# Recognizing a DUF6883 domain with a helical minibinder

An arginine on one of the target's helices offers a binder several kinds of contact at once: a positive charge, hydrogen-bond donors and an aliphatic stem. It belongs to a DUF6883 domain-containing protein from Acidobacteriota, approached here by a 78-residue minibinder. All structures and binding effects below are computed, not measured.

Target: MKLPNGDKAIVDLAKLLDYCLNPQHPRGRNKARVFASIGIQRAEAEYLRYALLVAAREGEAEPGGATAYGQRYTIDFGLARPSRTVRIRSSWIVRNGEELPRLTSCYVL

Starting binder: QRLSVEEEVDFILDAYEQSGGDYEKFERAISRRYRSPRDRLRYERILERLARNIGDYDEDTRMDAEEIIEGYRARLAQ

Computed backbone of the complex, before any changes:
Amino acid sequence: MKLPNGDKAIVDLAKLLDYCLNPQHPRGRNKARVFASIGIQRAEAEYLRYALLVAAREGEAEPGGATAYGQRYTIDFGLARPSRTVRIRSSWIVRNGEELPRLTSCYVL
Amino acid sequence: QRLSVEEEVDFILDAYEQSGGDYEKFERAISRRYRSPRDRLRYERILERLARNIGDYDEDTRMDAEEIIEGYRARLAQ
């Protein structure tokens, strides 16, 4: 299925800079290490944000749990790198009382 | 070799993220990791640590943590 309102998805740059690509974050540092191995570090955060916005608009969403906080989705997409395409999993939520999906995390598969 | 309590909290949060917030998928991963009665007591201790630290997490991690804890409590009520 398509992510609801995926053309208006929210990808907070701070989520990328401070968590997914932050090698000092206690939970995110393993994600950041794998991203770094494919040439995606904090300097590439805007590039990754753009790819996530394209994935939110065009990718195939898998519904996850509907929880007390909202409806979750995952979107797996290919990110082109110089020598190969790398698979990325992105996680999204549409919070109860809100209409737009928000990125919660992303990582290399 | 044993994981620290912090490392096990990270494993549990990562397992929930990987499940996409689907509690049944998550619970299967937890059951594979925490099989023995001693493992289940360990899991409860890890959830107590998760609950104590919940105010230290960012908003998305707090939501995951609350869903994990509430899902566990719901299973105990059955």
């Amino acid at each position: 299925m398509k992510l609801p309102n995926g053309d208006k998805a929210i990808v907070d740059l701070a989520k990328l800079l401070d968590y997914c690509l932050n090698p000092q974050h206690p939970r995110g540092r393993n994600k950041a290490r794998v991203f770094a191995s494919i040439g995606i570090q904090r300097a590439e955060a805007e590039y990754l944000r753009y790819a996530l916005l394209v994935a939110a608009r065009e990718g195939e969403a898998e519904p996850g749990g509907a929880t007390a906080y909202g409806q979750r989705y995952t979107i797996d997409f290919g990110l082109a790198r110089p020598s190969r395409t790398v698979r990325i999993r992105s996680s999204w939520i549409v919070r109860n009382g809100e209409e737009l999906p928000r990125l919660t995390s992303c990582y290399v598969l | 070799q044993r994981l620290s309590v912090e490392e096990e909290v990270d494993f549990i949060l990562d397992a929930y993220e990987q499940s996409g917030g689907d509690y049944e998928k998550f619970e299967r991963a937890i059951s594979r990791r925490y099989r023995s009665p001693r493992d289940r007591l360990r899991y409860e201790r890890i959830l107590e640590r998760l609950a104590r630290n919940i105010g230290d997490y960012d908003e998305d991690t707090r939501m995951d943590a609350e869903e994990i804890i509430e899902g566990y409590r719901a299973r105990l009520a059955q």

That arginine is target Arg27, met by the binder's first helix, while the fourth helix faces target Lys15, Tyr69, Arg72 and Arg95. Mutations always refer to the binder. Each design is compared with the working design, the best so far, which changes only when a mutation is carried forward.

## The fourth helix

Following D60Y+M63I, the modelled complex is less stable. Binder Asp60 forms salt bridges with target Lys15 and Arg95, whereas tyrosine only rests against target Lys15, Arg102 and Thr104. Binder Ile63 touches target Tyr69 as methionine does. Lost charge pairing is the likelier cause, though the mutations are not separated.

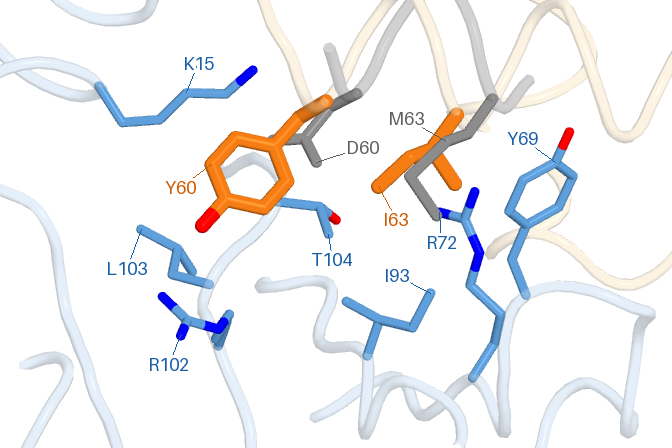
D60Y+M63I near target Lys15, Tyr69, Arg102 and Thr104, with old side chains gray, new ones orange and target residues blue. Only one of the repeated predictions is pictured each time, with dashes for its possible hydrogen bonds; the text follows the consensus of the predictions, so the two can differ.

The predicted effect of E67W is weaker binding. Binder Glu67 hydrogen-bonds to target Thr67, lies against Tyr69 and pairs with Arg72. The tryptophan variant has no reliable placement; a bulky, uncharged ring may fit this partly polar patch poorly.

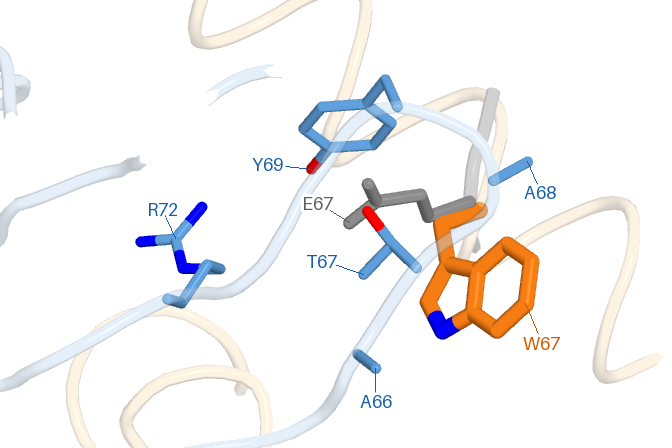
E67W beside target Thr67, Tyr69 and Arg72.

Given E59Y+D60E, computed binding drops. Binder Tyr59 leans on target Tyr69 and Arg95 but gives up the glutamate's salt bridge to Arg95. Binder Glu60 keeps target Lys15 as a partner and also loses Arg95, leaving that arginine without either acid's charge pairing.

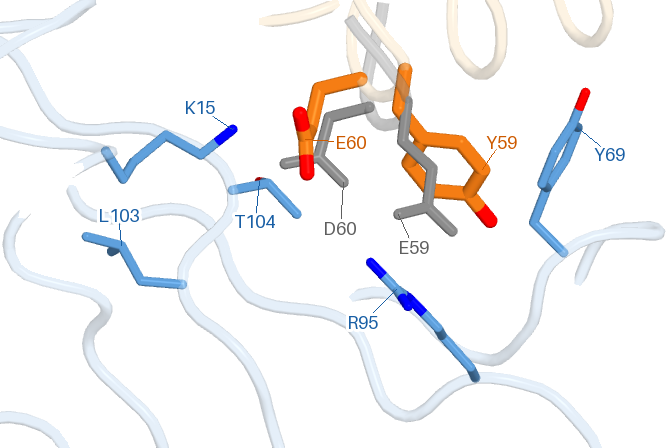
E59Y+D60E with target Lys15, Tyr69 and Arg95.

The D60K mutant shows diminished predicted binding, and its position on the target is uncertain. A positive side chain replaces the acid that bridges target Lys15 and Arg95, probably turning attraction into repulsion.

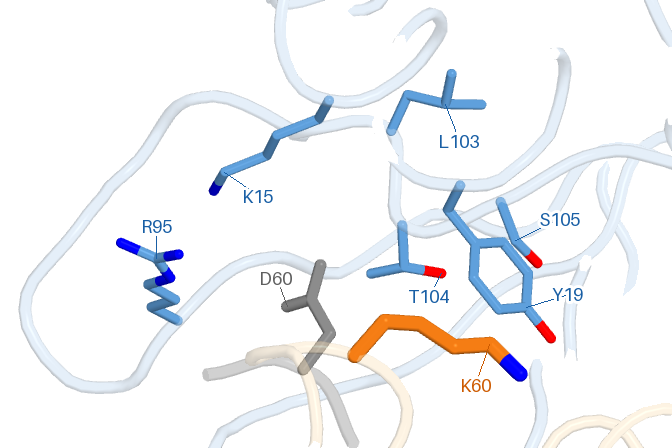
D60K near target Lys15, Arg95 and Thr104.

## The first helix at target Lys31

The E17K+E66L pair severely compromises predicted affinity. Binder Glu17, in the first helix, pairs with target Lys31, hydrogen-bonds to Ser105 and touches Tyr107; binder Glu66, in the fourth, hydrogen-bonds to target Tyr69. Neither replacement can accept such bonds, and the variant finds no dependable binding mode.

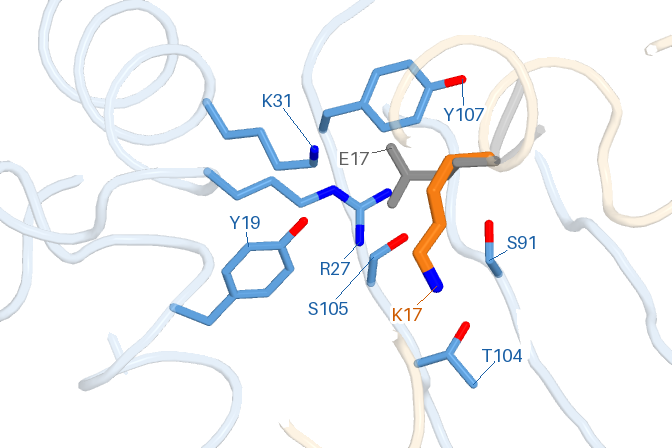
E17K, laid onto the earlier design's pose, near target Lys31, Ser105 and Tyr107.

Following E17Q+E66G, the computed complex is less stable, again without a settled arrangement. Glutamine can hydrogen-bond but offers target Lys31 no charge. Glycine removes the side chain facing target Tyr69 and may loosen the helix. Either could be responsible.

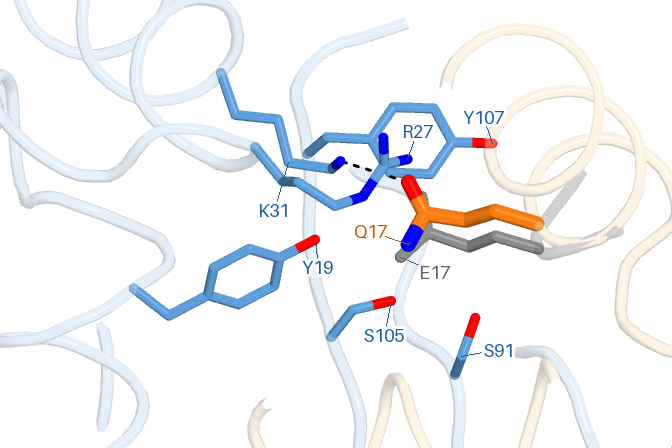
E17Q near target Lys31, Ser105 and Tyr107.

The expected effect of E17R is much weaker binding. No trustworthy complex emerges, but this single mutation shows that position 17 matters by itself. Its acid probably suits the neighborhood of target Lys31 and Arg27, which would repel an arginine.

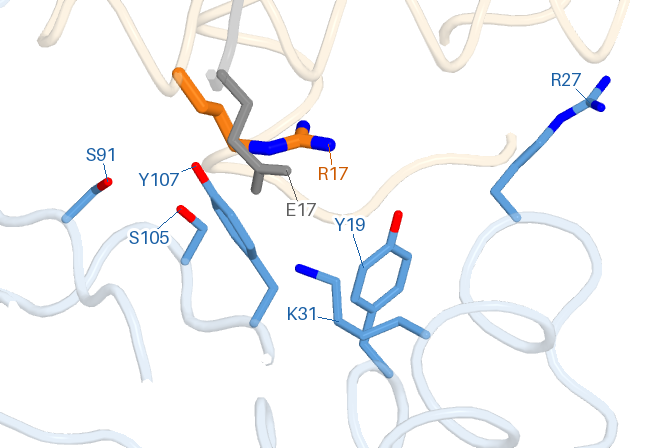
E17R among target Arg27, Lys31 and Ser105.

## The loop at the target's strand edge

Given D22R, predicted binding rises. Binder Asp22, in the loop after the first helix, only grazes target Gly65. The longer arginine donates a hydrogen bond to the backbone of target Pro63 and lies along Gly64, where the absence of a side chain plausibly leaves room. D22R enters the working design.

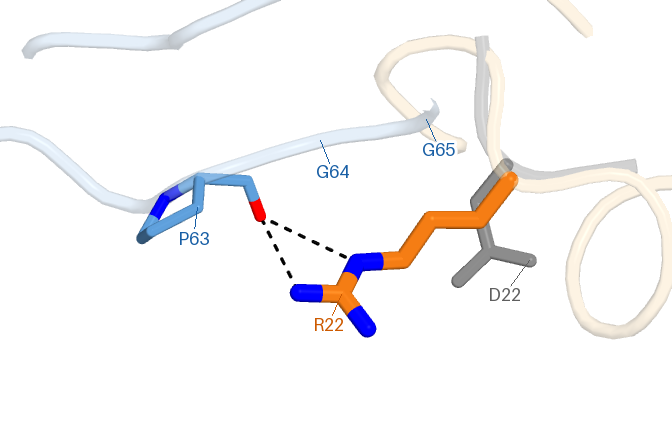
D22R beside target Pro63, Gly64 and Gly65.

## Around target Lys15 and Arg27

The D60E mutant has diminished binding in the prediction. Like aspartate in this model, glutamate pairs with target Lys15 and touches Thor104's position on the strand. Nearby, however, binder Asp58 trades its salt bridge with target Lys15 for a hydrogen bond to target His25. The extra methylene may disturb the arrangement of neighboring charges.

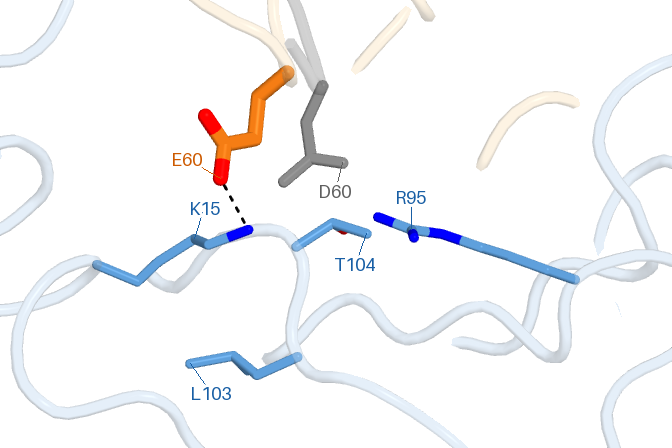
D60E near target Lys15, Arg95 and Thr104.

The D10E+D64N pair boosts predicted affinity. Binder Asp10, in the first helix, has no lasting contact, but glutamate reaches far enough to lie against target Pro26 and Arg27 and form a salt bridge with the latter. In the fourth helix, Asn64 replaces the aspartate's salt bridges to target Arg27 and Arg72 with a hydrogen bond to Arg72. Binder Asp14 also releases target Arg27, while binder Glu17 gains a hydrogen bond to target Tyr19. The gain cannot be assigned to either mutation, and both are carried forward.

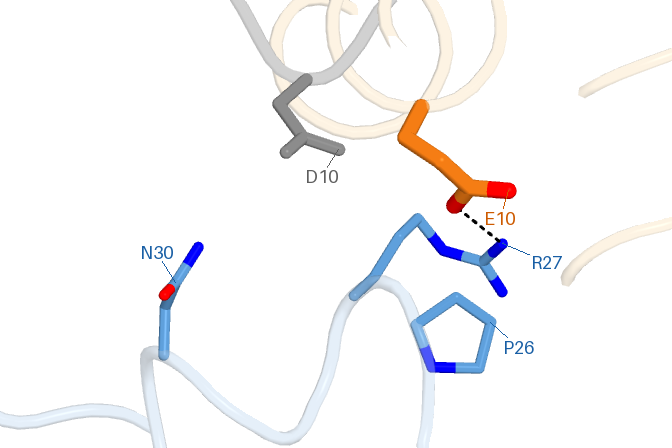
D10E with target Pro26, Arg27 and Asn30.

Following E10M+D60S, the modelled complex is far less stable and its geometry unresolved. The pair removes the acid facing target Arg27 and the one between target Lys15 and Arg95, and neutral replacements presumably cannot compensate.

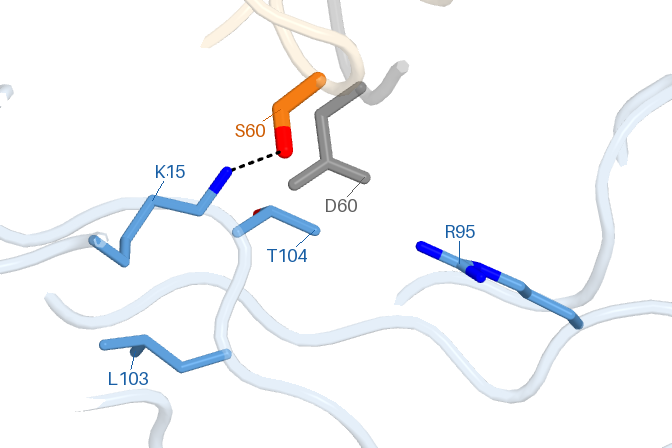
D60S near target Lys15, Arg95 and Thr104.

The predicted effect of R22Q+D60T is much weaker binding, with no convincing docked structure. Glutamine may fall short of the target's Pro63 backbone, and threonine has no charge for target Lys15 and Arg95. Their shares in the loss are unknown.

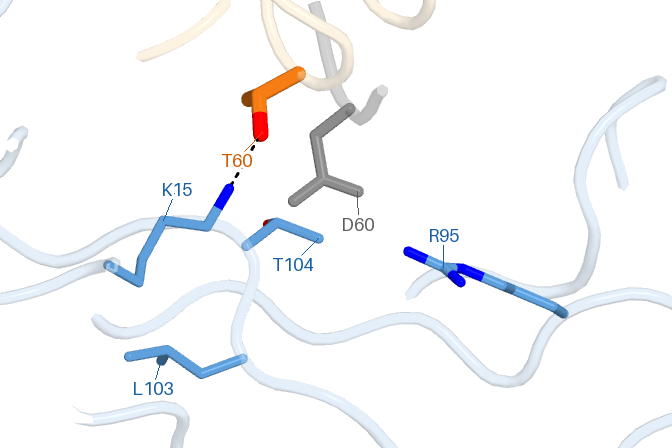
D60T near target Lys15, Arg95 and Thr104.

## Binder position 20 and the target's sheet

Given G20E+Y57D, computed binding drops sharply. Binder Glu20 keeps the glycine's backbone hydrogen bond to target Gly65, touches Thr74 and pairs with Arg89. Binder Asp57, replacing a loop tyrosine with no persistent contact, pairs with target Arg27. Meanwhile, binder Asp14 loses its salt bridge to target Lys31, and binder Glu17 its bond to target Tyr19. These exchanges do not clearly explain so large a decline.

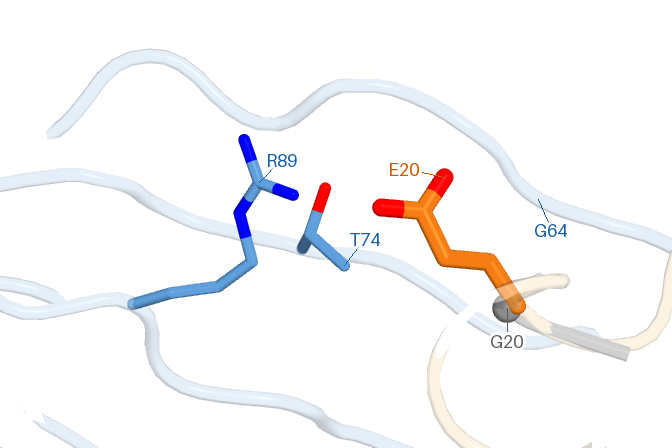
G20E beside target Gly64, Thr74 and Arg89.

The G20I+N64S mutant shows enhanced predicted binding. Binder Ile20 retains the backbone bond to target Gly65 and settles against Gly64, Arg72 and Thr74. Binder Ser64 gives up the asparagine's hydrogen bond and hardly reaches target Arg72. Nonpolar packing over the sheet is a plausible source of the gain, though isoleucine is not tested alone. Both mutations join the working design.

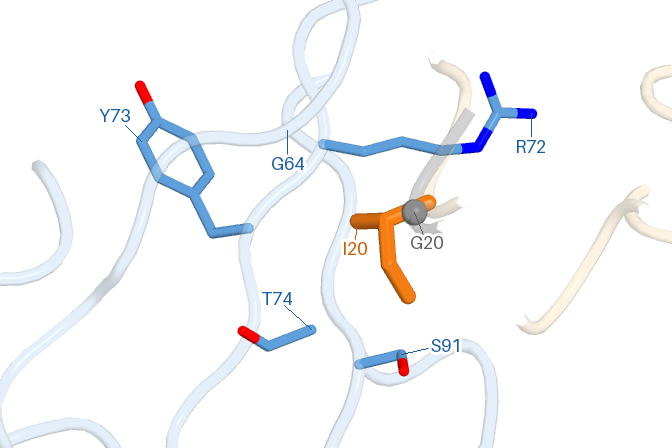
G20I with target Gly64, Arg72 and Thr74.

## Target Arg95, Thr67 and Tyr69

The D60E mutation, in this new background, severely compromises predicted affinity. Glutamate keeps the contacts with target Lys15 and Thr104 but loses the salt bridge to Arg95, and binder Met63 leaves that arginine too. With the charge unchanged, side-chain length appears to be what matters.

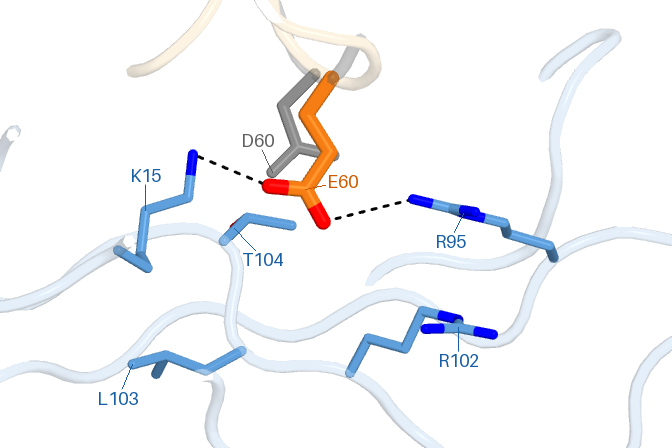
D60E near target Lys15, Arg95 and Thr104.

Following Y16W, the computed complex is far less stable. Binder Tyr16, in the first helix, only brushes target Thr67. Tryptophan presses against it, while binder Asp60 loses contact with target Thr104. The larger ring may shift the binder, but the contacts alone do not account for the size of the loss.

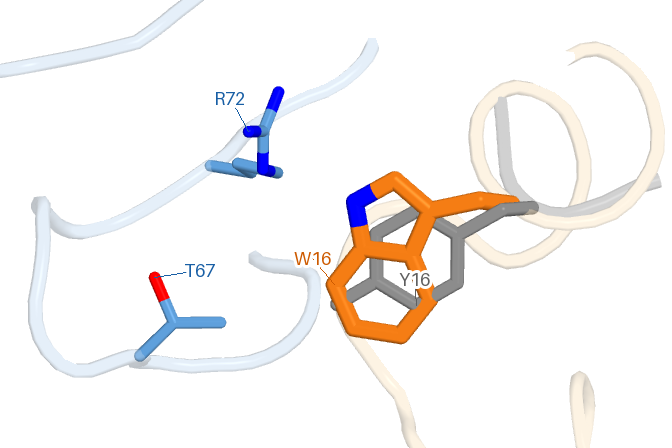
Y16W near target Thr67 and Arg72.

The predicted effect of D14E+E67L is binding that is neither appreciably stronger nor weaker. Binder Glu14 preserves the salt bridge to target Lys31. Binder Leu67 still rests on target Thr67 and Tyr69, without the hydrogen bond to Thr67 or the salt bridge to Arg72, and binder Gln18 gains a hydrogen bond to target Tyr107. The charge at position 67 may be dispensable, or its loss offset. The working design is unchanged.

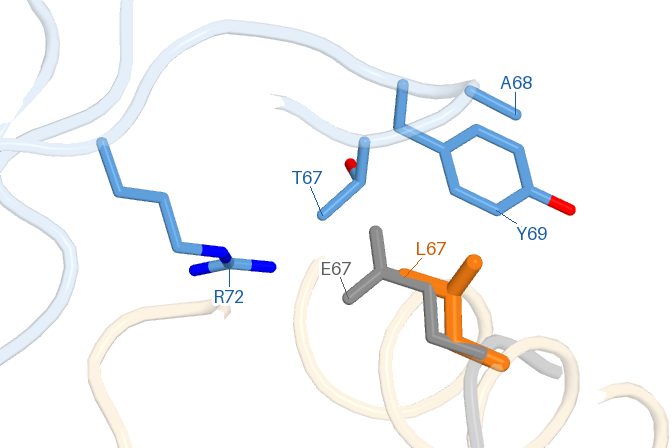
E67L beside target Thr67, Tyr69 and Arg72.

## The interface as a whole

The best design carries D10E+G20I+D22R+D64S, the last by way of asparagine. Its interface is modelled with confidence, and its predicted binding is far stronger than the starting binder's.

Final binder: QRLSVEEEVEFILDAYEQSIGRYEKFERAISRRYRSPRDRLRYERILERLARNIGDYDEDTRMSAEEIIEGYRARLAQ

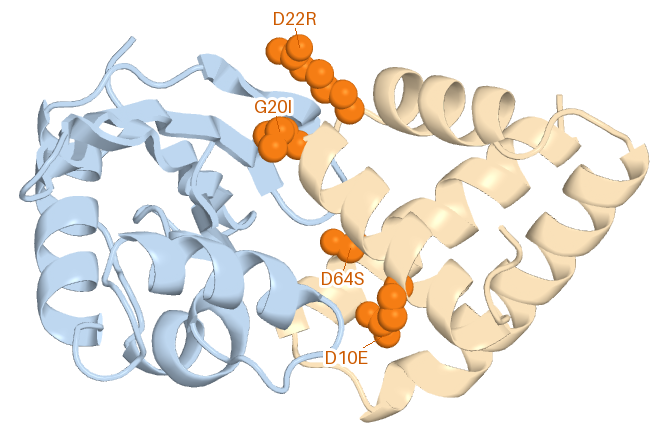
The final complex, with the target pale blue, the binder pale orange and side chains that differ from the start as orange spheres.

The predictions favor well-placed acids against the target's basic residues. Binder position 60 needs aspartate between target Lys15 and Arg95, flanked by Asp58 and Glu59; every design that replaces it fares worse, even with glutamate. Binder Glu17 is best kept beside Asp14 at target Lys31, and the favored design meets target Arg27 with Glu10, Leu13 and Thr61.

Along the target's strands, the predictions favor arginine at binder position 22 for backbone hydrogen bonding, and isoleucine at 20 together with serine at 64. Binder Met63, Glu66 and Glu67 cover target Tyr69, with leucine tolerated at 67 alongside D14E. They disfavor positive charge at binder positions 17 and 60, tryptophan at 16 or 67, and the added acids of G20E+Y57D, whose new salt bridges come with weaker predicted binding.